Student: The target is the acylphosphatase-like domain of MJ0553 from Methanocaldococcus jannaschii: TYELIIYGRVQHVGFRDRIEHIGRGLGISGVVYNHKDGTVRILANFDDEEIKELFKKSIKALEKKDKLIKIEKIEEKELNAYIEFPEGISRLSSDDILE

The binder is a nanobody that starts as: EVQLVESGGGLVQPGGSLRLSCAASGRTFSIKQMAWYRQAPGKGRELVAGITDKGIIVYADSVKGRFTISRDNAKNTLYLQMNSLRPEDTAVYYCVASLISNIGGLINGNPPDAYWGQGTLVTVSS

A model of the two together, with the target as the first chain:
Amino acid sequence: TYELIIYGRVQHVGFRDRIEHIGRGLGISGVVYNHKDGTVRILANFDDEEIKELFKKSIKALEKKDKLIKIEKIEEKELNAYIEFPEGISRLSSDDILE
Amino acid sequence: EVQLVESGGGLVQPGGSLRLSCAASGRTFSIKQMAWYRQAPGKGRELVAGITDKGIIVYADSVKGRFTISRDNAKNTLYLQMNSLRPEDTAVYYCVASLISNIGGLINGNPPDAYWGQGTLVTVSS
Repeated sequence: TYELIIYGRVQHVGFRDRIEHIGRGLGISGVVYNHKDGTVRILANFDDEEIKELFKKSIKALEKKDKLIKIEKIEEKELNAYIEFPEGISRLSSDDILE
Repeated sequence: EVQLVESGGGLVQPGGSLRLSCAASGRTFSIKQMAWYRQAPGKGRELVAGITDKGIIVYADSVKGRFTISRDNAKNTLYLQMNSLRPEDTAVYYCVASLISNIGGLINGNPPDAYWGQGTLVTVSS
């Protein structure tokens, strides 16, 4: 399972809804949420590296489609855990946040 | 206000199976996540598996595919089915219940507002 950390103007601009749409189209299971540090975080499982890279590329492309979205950096961290998500990619409330 | 009692530990040969149970009592409706942690002799406590009230399940990579966590809400009981056991699975296994759901805390070994059981020993030895 991977954590993606997305820096920039990414909160309160409809970004999570767009990520959810992209992820469902690629068959990705996971969660996307706003972090208190201003980043958007994604916990997700990927079938292979190609799907992971396509997901990141598709997210980065949102900057061209929406002037309100600015992506400064996407960081990636592989977790030492495997997470099973009950549905495909979905939004997680701030009360359930990874800290 | 939450009490946890583990059971099911014991001695088993490598390749064997055990099923751990954790009976919760008290203010069980307030529990937002439950987990199993383990501590081997001379080592730190580590996550084995966790489950939240939203149905998210976490496994340590070392047990994925061999262990299954589940919860019976009617009995307020958490289970850990352990298959294909190995000597490195030897540890005291602790049940943990948290009143706050926090996946990061589970993974990092710092579950929030947690109540801990006293532990049950699992020994995997030839």

Where do they meet?

Tutor: Along a target strand. Numbering each chain sequentially, binder I57 and Y59 in CDR2 form backbone hydrogen bonds with target E84 and Y82. Binder V58 rests on target I83, and binder D61, K64 and I107 cover target N80 to Y82. All structures and binding effects here are computed, not measured.

Student: What does K54L/G104M do?

Tutor: It is predicted to boost binding and becomes the reference, the best design so far, on which new mutants are built. Binder K54 grazes target P86, whereas L54 lies against target D96. In CDR3, G104 has no stable contact, but M104 reaches target L43 and L79. Covering those hydrophobic leucines plausibly helps, though either edit could contribute.

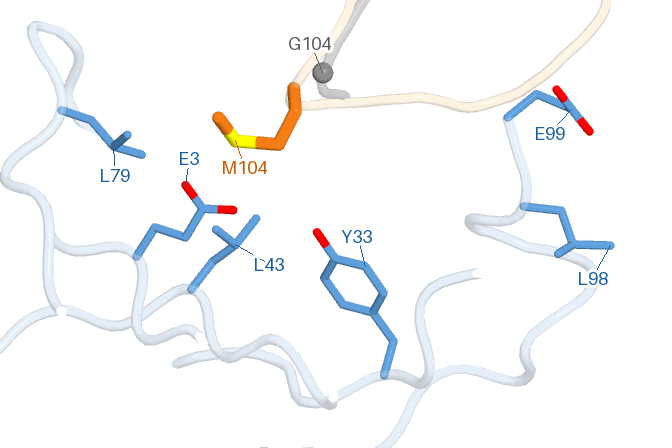
G104M near target L43 and L79, with the old residue gray, the new side chain orange and target residues blue. The close-ups each come from a single predicted structure, whose polar contacts are dashed; the discussion ignores those that don't recur across predictions.

Student: And L54H/G55I?

Tutor: That is predicted to diminish binding slightly, so the reference stays. Binder H54 loses the contact with target D96, while I55 presses on target P86, which glycine only skims. Contacts also appear elsewhere, but apparently do not compensate.

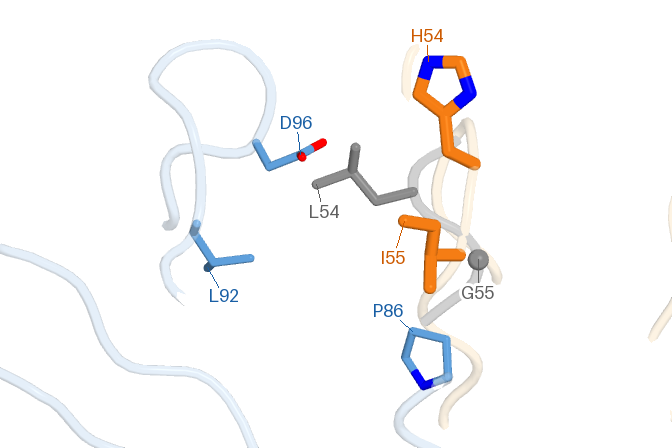
L54H/G55I with target P86, L92 and D96.

Student: What about V58M/N102Y?

Tutor: Predicted binding diminishes slightly, and neither edit is kept. Binder M58 touches target I83 as valine does. N102 has no lasting partner, whereas Y102 hydrogen-bonds with target D96, L98 and E99. Binder I107 leaves target A81, but with so much gained, the contacts do not readily explain the decline.

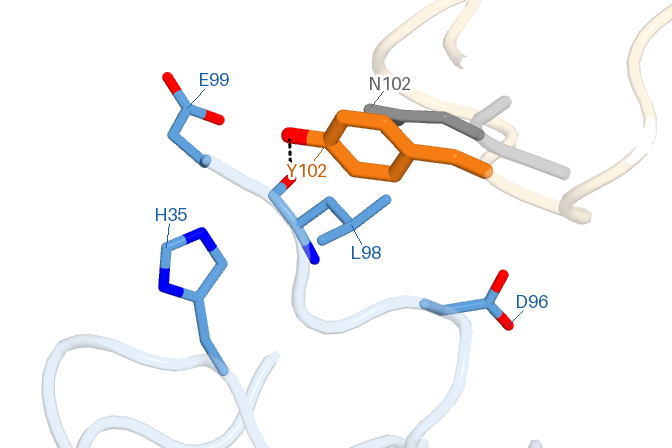
N102Y beside target D96, L98 and E99.

Student: How does V58N/S101M fare?

Tutor: This mutant is predicted to diminish binding and is set aside. Binder M101, like serine, only brushes the target loop around D96. N58 still meets target I83, but sets a polar amide against a hydrocarbon side chain. That mismatch may loosen the strand pairing, since binder Y59 loses its backbone bond to target Y82, and binder D61 and K64 lose contacts nearby.

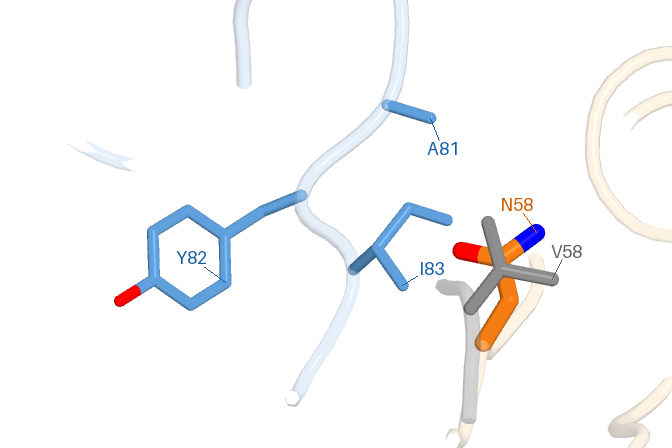
V58N with target A81, Y82 and I83.

Student: And I56K/Y59W?

Tutor: It is predicted to diminish binding greatly, so the reference holds. There, binder I56 lightly touches target V31, I83, E84 and P86, while Y59 bonds to target Y82 and leans on E84. The mutant cannot be placed reliably on the target. A charge near hydrophobic residues or an oversized ring could be responsible, but both are guesses.

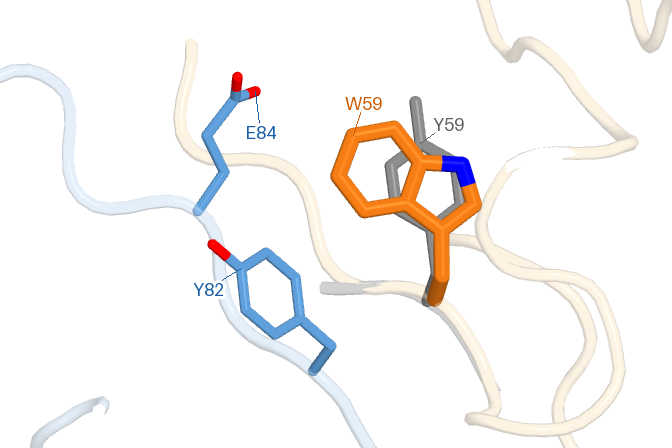
Y59W with target Y82 and E84.

Student: What happens with I57F/Y59L?

Tutor: Modelled binding diminishes, and the pair is dropped. Both backbone bonds survive, and binder F57 adds packing against target E84, but L59 loses the packing that tyrosine makes there. A flat ring at position 59 may suit the glutamate's carbon stem better, although F57 could share the blame.

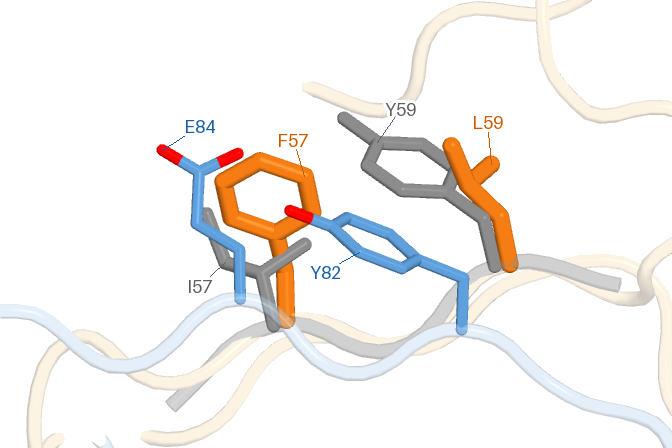
I57F/Y59L alongside target Y82 and E84.

Student: What about L54K/I100V?

Tutor: Predicted binding is essentially unchanged, and the reference stays. Binder K54 contacts target D96 as leucine does, with no evident reward for the opposite charge. Shortening I100 to valine shifts its contact from target E99 to L98. Since restoring lysine seems to cost little, G104M probably accounts for the earlier gain.

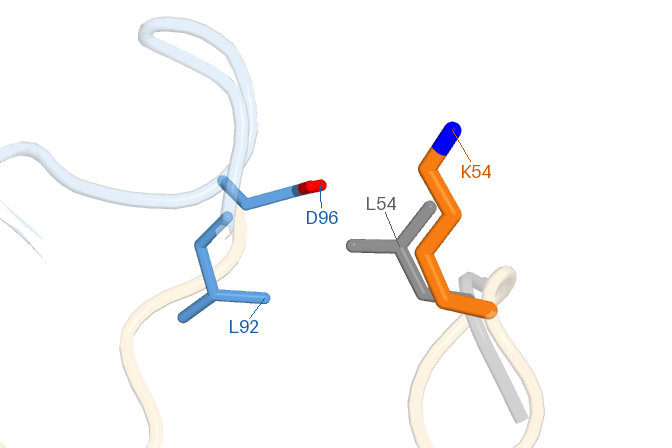
L54K near target L92 and D96.

Student: And N102D/M104L?

Tutor: The pair is predicted to diminish binding and is not carried forward. Binder D102 gains a contact with target L98, and L104 retains methionine's partners, target L43 and L79. Aspartate may be unwelcome near acidic target D96 and E99, or branched leucine may fit less well than flexible methionine. The contacts do not settle it.

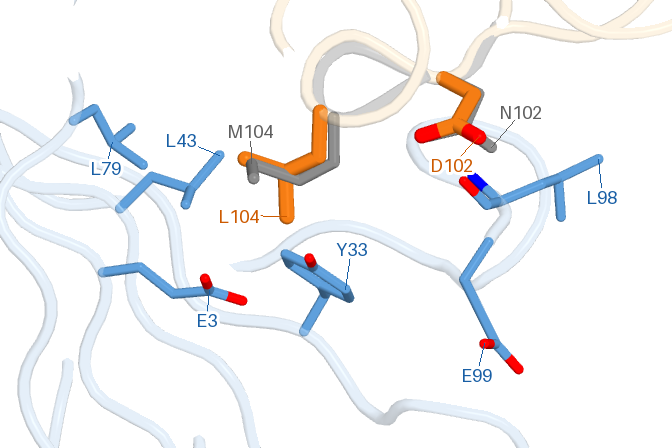
N102D/M104L with target L43, L79, L98 and E99.

Student: How about Y59N/M104I?

Tutor: It probably diminishes predicted binding, so the reference remains. Binder N59 keeps the backbone bond to target Y82 and trades packing against E84 for a hydrogen bond. I104 holds target L79 but no longer reaches L43. Either edit may sacrifice useful nonpolar contact.

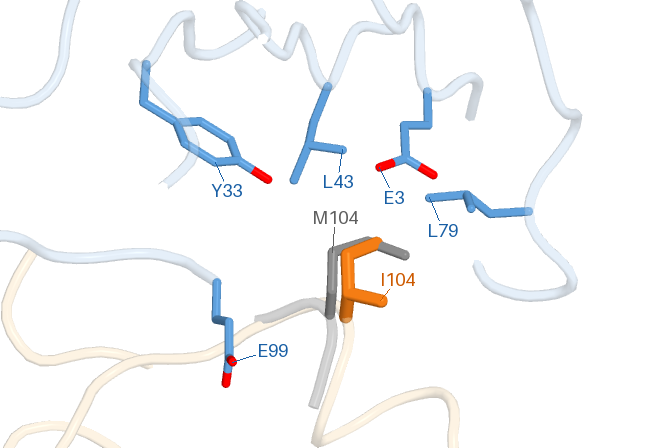
M104I near target L43 and L79.

Student: What does F29Y/I100V do?

Tutor: Binding is predicted to stay about level, and neither edit is adopted. Binder position 29, in CDR1, makes no persistent target contact with either ring. V100 gives up isoleucine's contact with target E99, which suggests that this contact is dispensable.

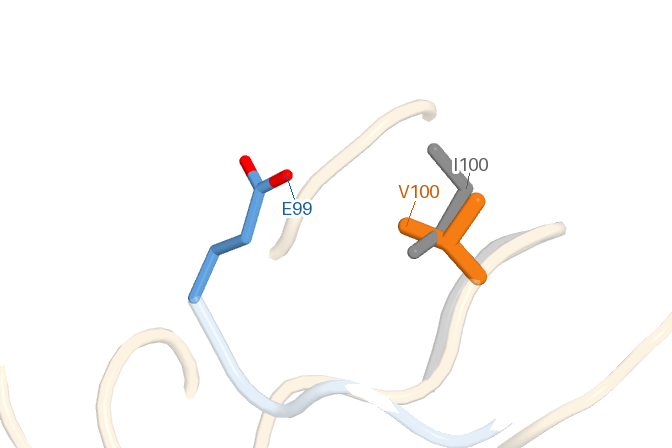
I100V with target E99.

Student: And I100V/S101L?

Tutor: This mutant is predicted to boost binding and becomes the reference. Binder V100 switches from target E99 to L98. Where S101 hardly meets target D96 and I97, L101 nestles against both and forms a backbone hydrogen bond with target L98. Binder M104 also picks up target E3. As I100V appears in two neutral mutants, leucine is the likelier cause, perhaps by settling the target loop against CDR3.

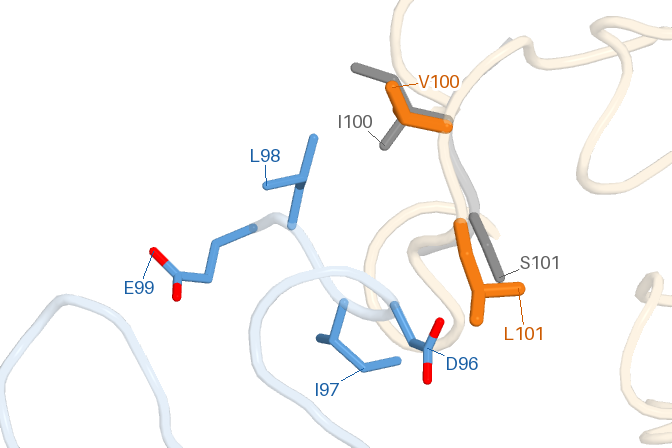
I100V/S101L beside target D96, I97, L98 and E99.

Student: What about L54M/G55R?

Tutor: No real change in binding is predicted, so the reference stands. In it, binder L54 only skims target P86 and L92, and G55 skims target E84 and P86. M54 now reaches target D96 and R55 lies on P86, while binder D61 loses target N80. These changes may offset each other, or simply matter little.

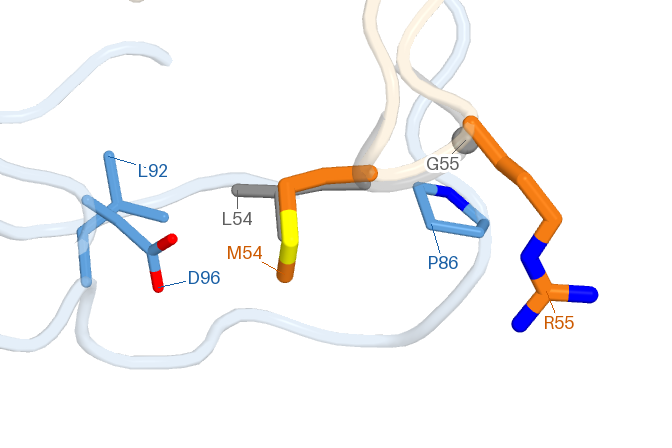
L54M/G55R near target P86, L92 and D96.

Student: How does G55L/M104L compare?

Tutor: It is predicted to diminish binding and is discarded. Binder L55 makes firmer contact with target P86, while L104 keeps target L43 and L79 but loses E3. Nearby, binder L101 lets go of target D96, and binder I103 moves from target L43 to L98. Both mutants containing M104L decline, which points toward a preference for methionine without isolating it.

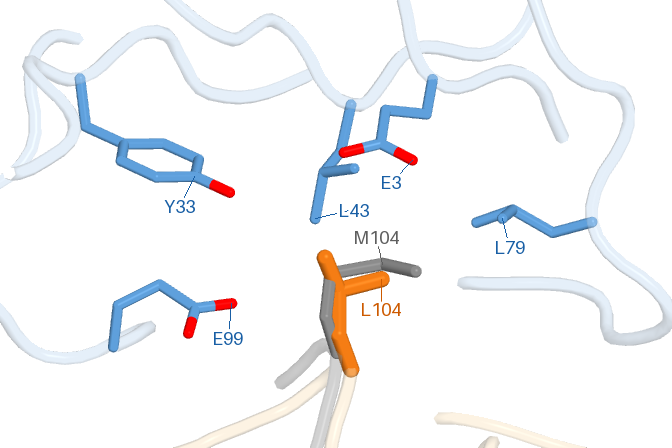
M104L with target E3, L43 and L79.

Student: And G55N/V58I?

Tutor: Predicted binding gets a slight boost, making this the reference. Binder N55, like glycine, only grazes target E84 and P86. I58 keeps valine's partner, target I83. Binder I56 gains target F85, while Y59 stops packing against target E84. Isoleucine preserves valine's strand-friendly branching and adds a carbon, which may improve the fit, but the two edits cannot be separated.

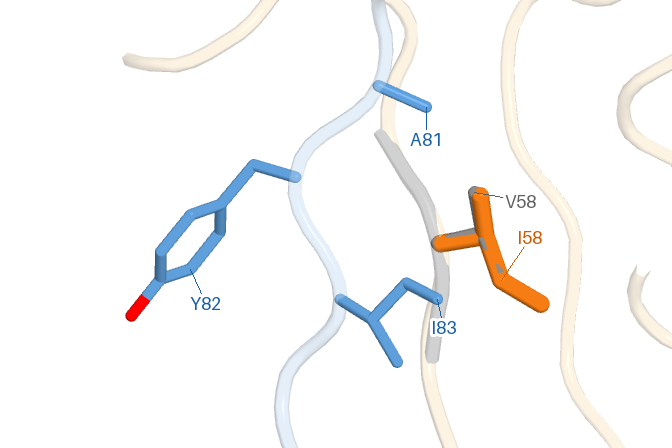
V58I alongside target A81, Y82 and I83.

Student: Which design is best overall?

Tutor: That one, carrying K54L/G55N/V58I/I100V/S101L/G104M. It is predicted to bind far better than the start, with moderate confidence in the modelled interface. Its sequence is: EVQLVESGGGLVQPGGSLRLSCAASGRTFSIKQMAWYRQAPGKGRELVAGITDLNIIIYADSVKGRFTISRDNAKNTLYLQMNSLRPEDTAVYYCVASLVLNIMGLINGNPPDAYWGQGTLVTVSS

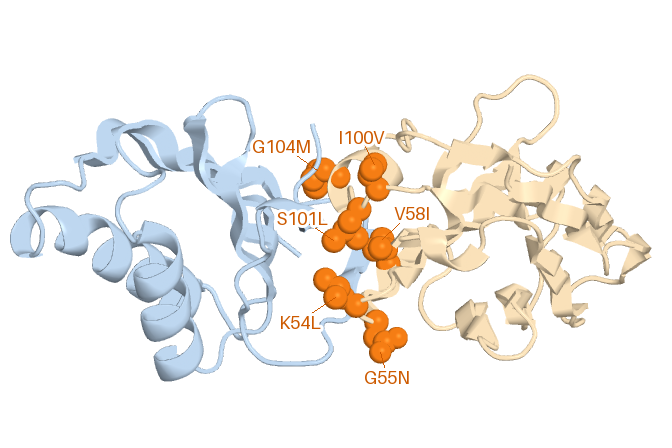
The final complex, with the target pale blue, the binder pale orange and side chains that differ from the start as orange spheres.

Student: So what does this target want from a binder?

Tutor: The predictions favor backbone pairing flanked by hydrophobic packing. Binder I57, Y59 and D61 hydrogen-bond to the backbone of target E84, Y82 and N80. Beside them, the preferred binder residues are isoleucine at 56 against target F85, isoleucine or valine at 58 against target I83, and tyrosine at 59. In CDR3, the predictions favor leucine at 101 against the target's D96 loop, and a long, flexible methionine at 104 across target E3, L43 and L79. Binder positions 54 and 100 appear more tolerant.

Because the edits come in pairs, the cautions are inferences. The predictions disfavor mutants with lysine at binder position 56, asparagine at 58, a replacement for Y59, leucine or isoleucine at 55 or 104, or aspartate at 102. Extra contacts alone do not reliably boost predicted binding.